# Reading a minibinder interface on NlpE

A cysteine ends the chain of our target, the copper resistance protein NlpE from Pontibacter. It shares the binding site with a glutamate-rich loop, a glycine-containing loop and several aromatic side chains.

The target sequence, possibly one domain of the protein: MKHTVLFVLVFALFSCSEMEKNTNQDATITASSNAKKVVKEEKVVGIKGKDRSITSQAIRMETFTNIPDEYYGCGCSLYLTEQDKKADNFIYRDAGDIAMIVLNGKIHRMDYKGESNGITTYSNDSVEVKRVHTKAVESTEMEETMDVEGVLTITKGKDKLEKKYVGYCGC

The starting design, a helical minibinder of 72 residues: NKIRKFLRKYVDEDSELYKEILEALEEAMEEEDKEEKIEMLRRIRRRLIYNTPHKYMKEIHKDMKKLKEEVQ

In silico complex, binder last:
Amino acid sequence: MKHTVLFVLVFALFSCSEMEKNTNQDATITASSNAKKVVKEEKVVGIKGKDRSITSQAIRMETFTNIPDEYYGCGCSLYLTEQDKKADNFIYRDAGDIAMIVLNGKIHRMDYKGESNGITTYSNDSVEVKRVHTKAVESTEMEETMDVEGVLTITKGKDKLEKKYVGYCGC
Amino acid sequence: NKIRKFLRKYVDEDSELYKEILEALEEAMEEEDKEEKIEMLRRIRRRLIYNTPHKYMKEIHKDMKKLKEEVQ
Repeated sequence: MKHTVLFVLVFALFSCSEMEKNTNQDATITASSNAKKVVKEEKVVGIKGKDRSITSQAIRMETFTNIPDEYYGCGCSLYLTEQDKKADNFIYRDAGDIAMIVLNGKIHRMDYKGESNGITTYSNDSVEVKRVHTKAVESTEMEETMDVEGVLTITKGKDKLEKKYVGYCGC
Repeated sequence: NKIRKFLRKYVDEDSELYKEILEALEEAMEEEDKEEKIEMLRRIRRRLIYNTPHKYMKEIHKDMKKLKEEVQ
């Protein structure tokens, strides 16, 4: 049925095996050009407002260790601390057109929206994440990879959360 | 052989991926043009990274670097 595959001969030869992989091999480009961007001003938006409304949970960002295979490949892996980086205990992973974070127990898959002035944005209908590197240097351990530091800004509804990160972007 | 030992760390020896990458590695090791060999190894590293669990990424980088240095 669906695959008889064959595919295709010639095309197949170039090793496109029907896997859905992100080919964001341009992660290096983004990382290498962001080296000096010092954060734009960000305001911490407060928490004024909602009292103890139960539907308005404060954003709680969670770490994660497993990523679905659609996030394999080139991209940025971000962490709260160097210890988390060594342990592969993410707060954020992107791979090309998609990115993920975990908030309040729920995985949020987001789509790439663009990059402007060193700020990269992913979002979906309920969550927006912006990342900006404040430091990016070539990795000494991994080719085509930058070690990065920066600030992650997460917006969900009226709530906003800002976290500093360390990590790497590359292949 | 060293490349089979390396590859078994990351890829099931009975899989089609193993066969394909093994062939690519063998071709890379026989390539005489240094710059082409380096590019072939780079593509193999990327293919491994796209097709294996992310927890292996750093180790794959390390092993591929050793392999590149050993044959140069």

Every structure and binding outcome here is a computer prediction, and none is measured. Each trial makes substitutions in the parent sequence, meaning the best binder so far.

## Trial 1

Problem: With Arg47Leu and His54Asn, is binding to the target tightened or loosened?

Solution: Loosened, by the look of the prediction. Position 47, in helix 3, has no steady target contact either way. His54, in helix 4, packs against target Ile67, Phe90 and Tyr168. Asparagine keeps the first two and hydrogen-bonds to Tyr168, while binder Met57 loses touch with target Cys171. A small amide may fill this aromatic corner less well than a ring, though Leu47 could share the blame. The parent sequence stays.

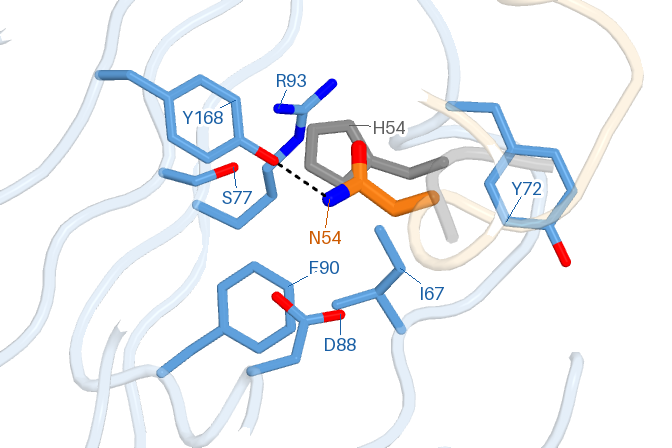
His54Asn among target Ile67, Phe90 and Tyr168, with the old side chain gray, the new one orange and target residues blue. Each close-up shows one of several predicted models, with close polar atoms joined by dashes; the text counts only contacts that most of the models share.

## Trial 2

Problem: Will the target be bound less tightly after Ile49His and Pro53Tyr?

Solution: Yes, far less tightly, the model predicts. Ile49, in helix 3, rests on target Gly73, and Pro53, in the following loop, grazes target Tyr72. The variant has no reliable pose and is dropped. A polar ring may fit poorly against the glycine, or the binder's loop may need proline's rigidity.

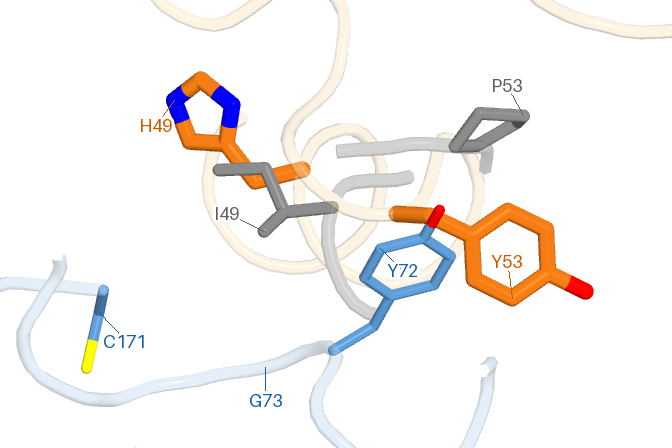
Ile49His and Pro53Tyr beside target Tyr72, Gly73 and Cys171.

## Trial 3

Problem: Would the binder bind better or worse after Arg46Ala and Asn51Gln?

Solution: Worse, according to the prediction. Arg46, in helix 3, forms a salt bridge with target Glu144 and lies against target Cys171, while Asn51 has no steady partner. Alanine offers neither charge nor reach, making it the likelier cause, although the variant cannot be placed with confidence. Neither substitution is kept.

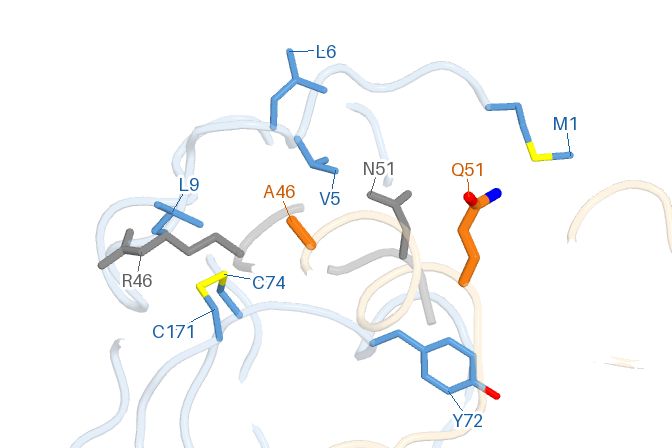
Arg46Ala and Asn51Gln with target Tyr72, Cys74 and Cys171.

## Trial 4

Problem: Which direction does binding move with Arg43Gln and Lys58Met?

Solution: Upward, as modelled. Position 43, in helix 3, makes no steady contact before or after. Lys58, in helix 4, hydrogen-bonds to the backbone of target Lys85 and packs against target Met142 and Tyr168; methionine keeps only Met142 here. Lost contacts do not explain a gain, but an uncharged chain may suit these greasy neighbours. Both substitutions enter the parent sequence.

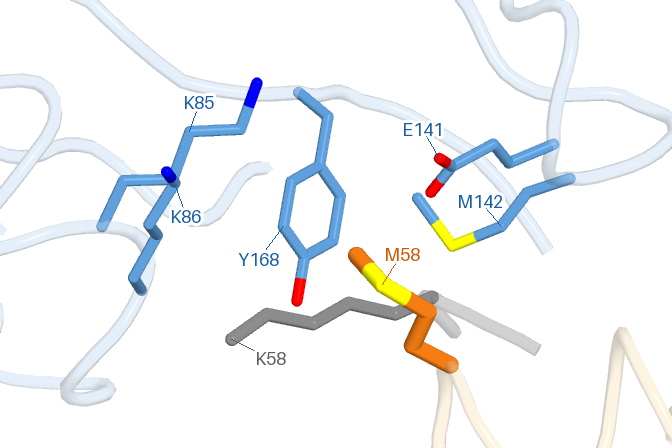
Lys58Met near target Lys85, Met142 and Tyr168.

## Trial 5

Problem: With Arg46Ala and Lys68Arg, does the hold on the target tighten or loosen?

Solution: It is predicted to loosen greatly. Alanine again removes the side chain that pairs with target Glu144. Lys68, in helix 4, forms a salt bridge with target Glu143, and arginine retains the charge for it. No dependable pose emerges, but the recurrence of Ala46 points toward that position. The parent sequence stands.

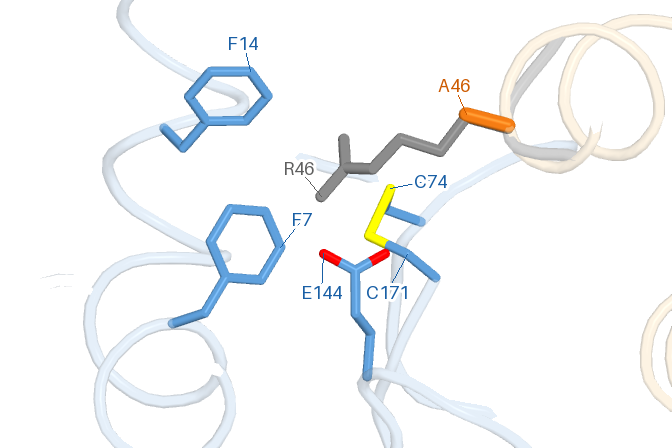
Arg46Ala near target Glu144 and Cys171, with the two designs superimposed.

## Trial 6

Problem: Will the target be held less tightly after Arg46Pro and Lys68Met?

Solution: Yes, much less tightly, by the computed result. These substitutions remove the positive charges that positions 46 and 68 offer target Glu144 and Glu143. Proline, lacking a backbone NH, may also disrupt helix 3. The model finds no convincing placement, and the pair is discarded.

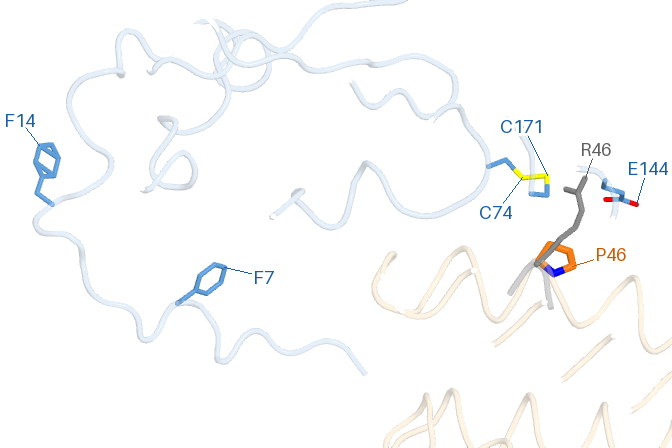
Arg46Pro near target Cys74, Glu144 and Cys171.

## Trial 7

Problem: Would the binder do better or worse with Tyr50Ser and Thr52Val?

Solution: Better, in predicted binding. Tyr50, in helix 3, lies on target Gly73 and Cys74, whereas serine only brushes target Tyr72 and Gly73. Loop position 52 skims that same tyrosine before and after. Binder Ile49 gains packing against target Cys171, while binder His54 loses a hydrogen bond to target Asp88. Removing the bulky ring may let the helix settle closer, though valine's share is unknown. Both are carried forward.

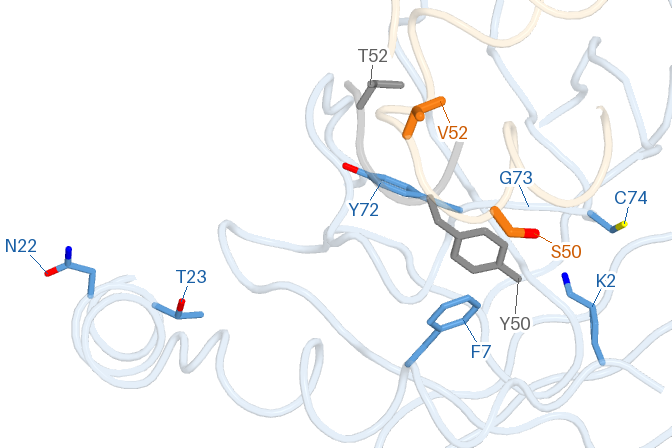
Tyr50Ser and Thr52Val beside target Tyr72, Gly73 and Cys74.

## Trial 8

Problem: Which way does binding go with Arg45Lys and Arg46Glu?

Solution: Steeply downward, the model says. Arg45, in helix 3, bridges target Glu143 and Glu144 and hydrogen-bonds to the backbone of target Cys171. Lysine keeps the charge but lacks arginine's broad fan of donors, and glutamate at 46 would face target Glu144 with a like charge. Repulsion is plausible, though the pose is too uncertain to show it. We keep the parent sequence.

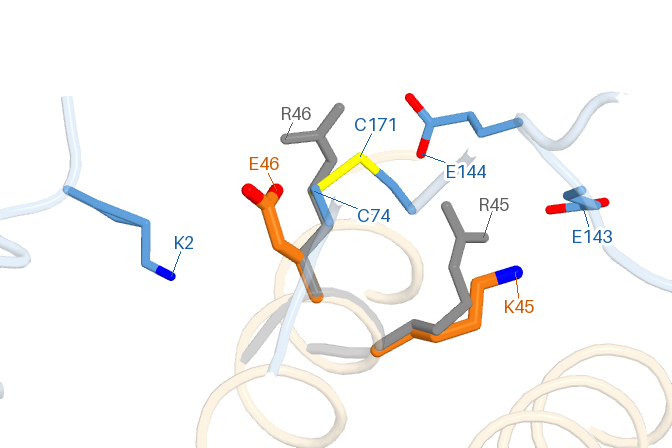
Arg45Lys and Arg46Glu near target Glu143, Glu144 and Cys171, with the designs overlaid.

## Trial 9

Problem: With Pro53Val and His61Trp, is binding tightened or loosened?

Solution: Sharply loosened, by the look of the model. His61, in helix 4, packs against target Met142 and Glu143 and hydrogen-bonds to the backbones of target Glu143 and Cys171. Tryptophan is probably too large to reproduce that geometry, and valine may unsettle the loop at 53. The variant has no trustworthy pose and is set aside.

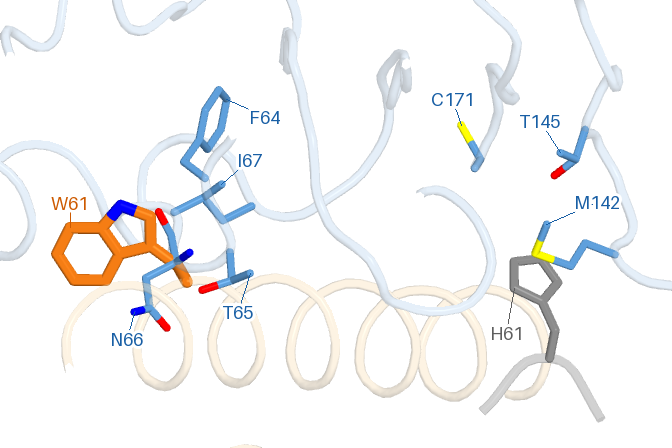
His61Trp near target Met142, Thr145 and Cys171, with the designs superimposed.

## Trial 10

Problem: Will the target be bound less tightly after Arg42Lys and Arg45Asp?

Solution: Yes, binding is expected to be far weaker. Arg42, in helix 3, pairs with target Glu144, as lysine might too. Aspartate at 45, however, would put a negative charge against target Glu143 and Glu144. That seems the greater problem, though no firm pose confirms it. The parent sequence is unchanged.

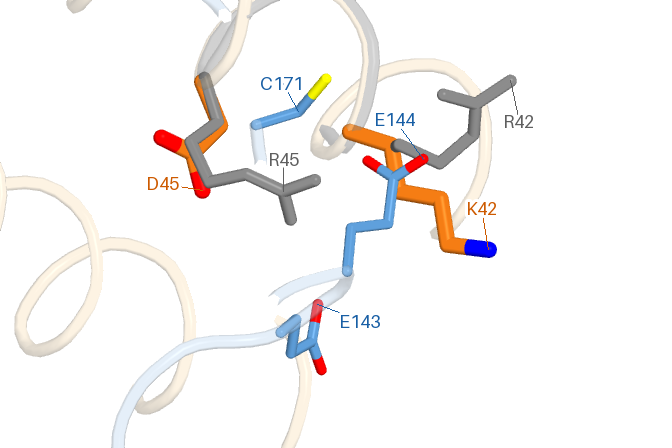
Arg42Lys and Arg45Asp near target Glu143, Glu144 and Cys171, with the designs overlaid.

## Trial 11

Problem: Would the binder bind better or worse after Arg45Tyr and Arg46His?

Solution: Much worse, the prediction suggests. Both new rings pack against target Cys171; Tyr45 hydrogen-bonds to its backbone and His46 to target Glu144. Yet the salt bridges from both positions vanish, the binder shifts, and its His61 loses the bond to target Cys171. Largely neutral donors appear to be poor replacements for charge, and neither is retained.

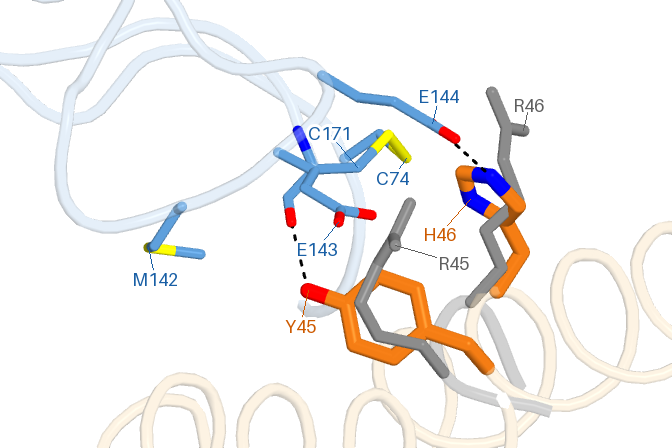
Arg45Tyr and Arg46His with target Glu143, Glu144 and Cys171.

## Trial 12

Problem: Which direction does binding move with Ile49Val and Met58Ile?

Solution: Downward, as computed. Valine preserves Ile49's packing and backbone hydrogen bond with target Gly73 but no longer reaches target Cys171. Position 58 still touches target Met142, and binder His54 gains packing against target Tyr168. The shorter reach at 49 may be the cost, or the branched isoleucine may sit less comfortably in helix 4. The parent sequence remains.

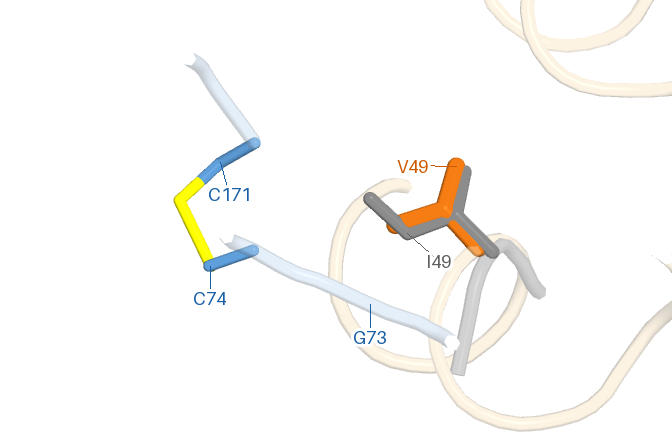
Ile49Val beside target Gly73, Cys74 and Cys171.

## Trial 13

Problem: With Ile3Leu and Met57Tyr, is the target's binding tightened or loosened?

Solution: Tightened, going by the prediction. Position 3, in helix 1, has no steady contact in either form. Met57, in helix 4, now only grazes target Gly73, Met142 and Tyr168. Tyrosine packs against the latter two and hydrogen-bonds to the backbone of target Gly170. Binder His54 also regains its bond to target Asp88, and binder Lys65 bonds to the backbone of target Thr140. A ring with a polar tip plausibly fills the space better, although Leu3 is not tested separately. Both join the parent sequence.

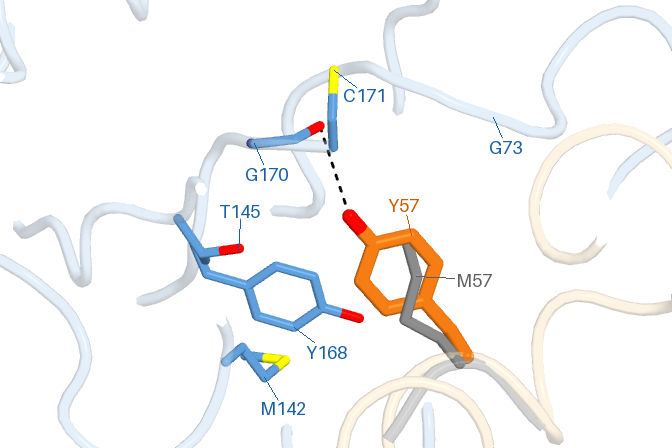
Met57Tyr among target Met142, Tyr168 and Gly170, with the designs superimposed.

## Trial 14

Problem: Will the target be held less tightly after Ile49Glu and Pro53Gly?

Solution: Yes, far less tightly in the model. Glutamate brings a charge to where isoleucine nestles against target Gly73 and Cys171, and glycine may slacken the binder's loop near target Tyr72. Either could explain the lack of a credible pose. Both are left behind.

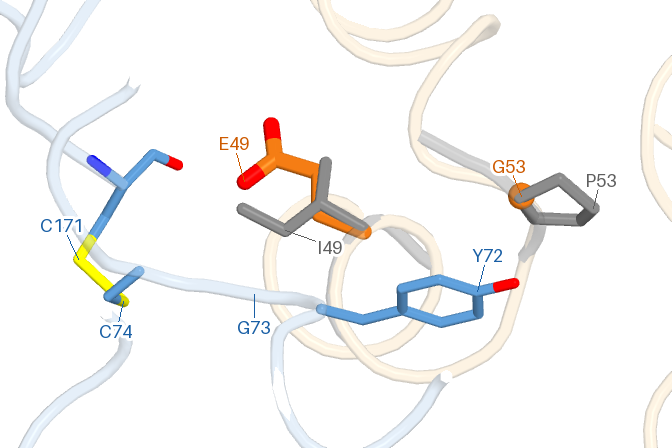
Ile49Glu and Pro53Gly near target Tyr72, Gly73 and Cys171, with the designs overlaid.

## Trial 15

Problem: Would binding be better or worse after Arg46Gln and Pro53Gly?

Solution: Far worse, as predicted. Glutamine still lies against target Cys171, but the salt bridge to target Glu144 becomes a neutral hydrogen bond. Position 53 continues to graze target Tyr72. Binder Tyr57 swaps its hydrogen bond from target Gly170 to Thr145, while binder Ile49 and His54 lose target Cys171 and Asp88, respectively. Lost charge and a looser loop may both contribute. The parent sequence holds.

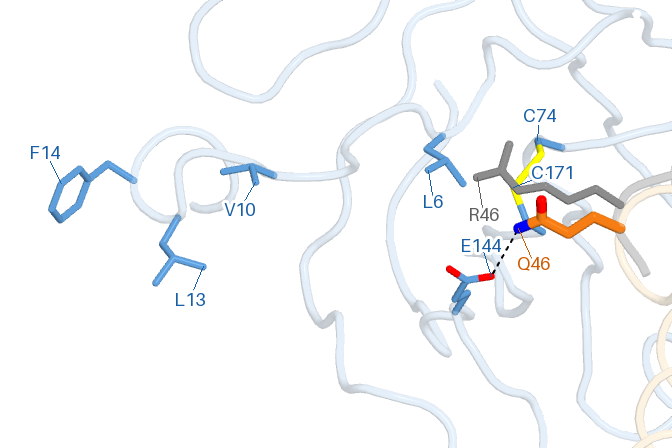
Arg46Gln with target Cys74, Glu144 and Cys171.

## Trial 16

Problem: Which way does binding move with Arg45Ala and Lys68Asn?

Solution: Far downward, by the model's estimate. Neither shortened side chain keeps a steady contact, so their salt bridges to target Glu143, and Arg45's bonds to target Glu144 and Cys171, disappear. Binder Tyr57 turns from target Gly170 to Thr145 and Cys171, and binder His54 loses target Asp88. The acidic loop is probably left short of partners, and the pair is not kept.

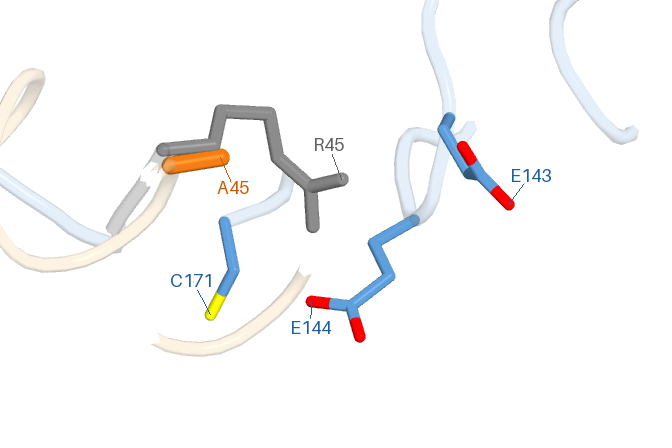
Arg45Ala near target Glu143, Glu144 and Cys171.

## The resulting design

The best design is that of trial 13, carrying Ile3Leu, Arg43Gln, Tyr50Ser, Thr52Val, Met57Tyr and Lys58Met. It is predicted to bind far better than the start, with a confidently modelled interface.

Its sequence: NKLRKFLRKYVDEDSELYKEILEALEEAMEEEDKEEKIEMLRQIRRRLISNVPHKYYMEIHKDMKKLKEEVQ

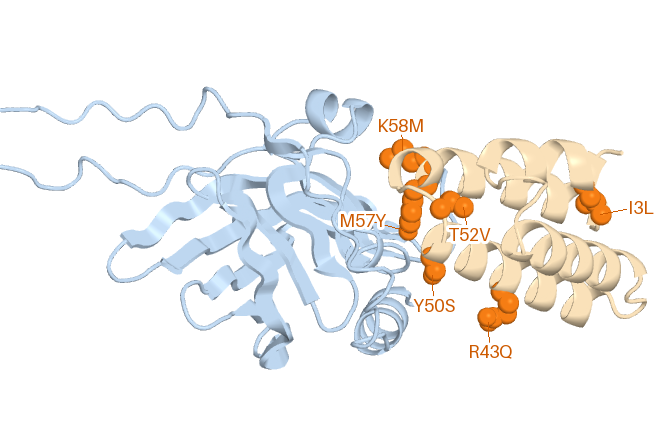
The final complex, with the target pale blue, the binder pale orange and side chains that differ from the start as orange spheres.

## What this target wants

The predictions favor long, positive side chains facing target Glu143 and Glu144, supplied by binder Arg42, Arg45, Arg46 and Lys68. Every variant that replaces Arg45 or Arg46 fares worse.

Around target Gly73 and Cys171, they favor a hydrophobic side chain with isoleucine's reach at binder position 49, with a small residue accepted at 50. Around target Met142 and Tyr168, they favor binder Tyr57 and the uncharged Met58. Compact histidines at binder positions 54 and 61 combine packing with hydrogen bonds, the first among target Ile67, Ser77, Asp88, Phe90 and Tyr168, the second at target Met142, Glu143 and Cys171.

Since substitutions come in pairs, each preference is an inference. With that caution, the predictions argue against acidic or neutral residues at binder positions 45 and 46, polar or shorter ones at 49, a bulky ring at 61, and giving up Pro53, which scarcely meets the target but may hold the binder's loop in shape.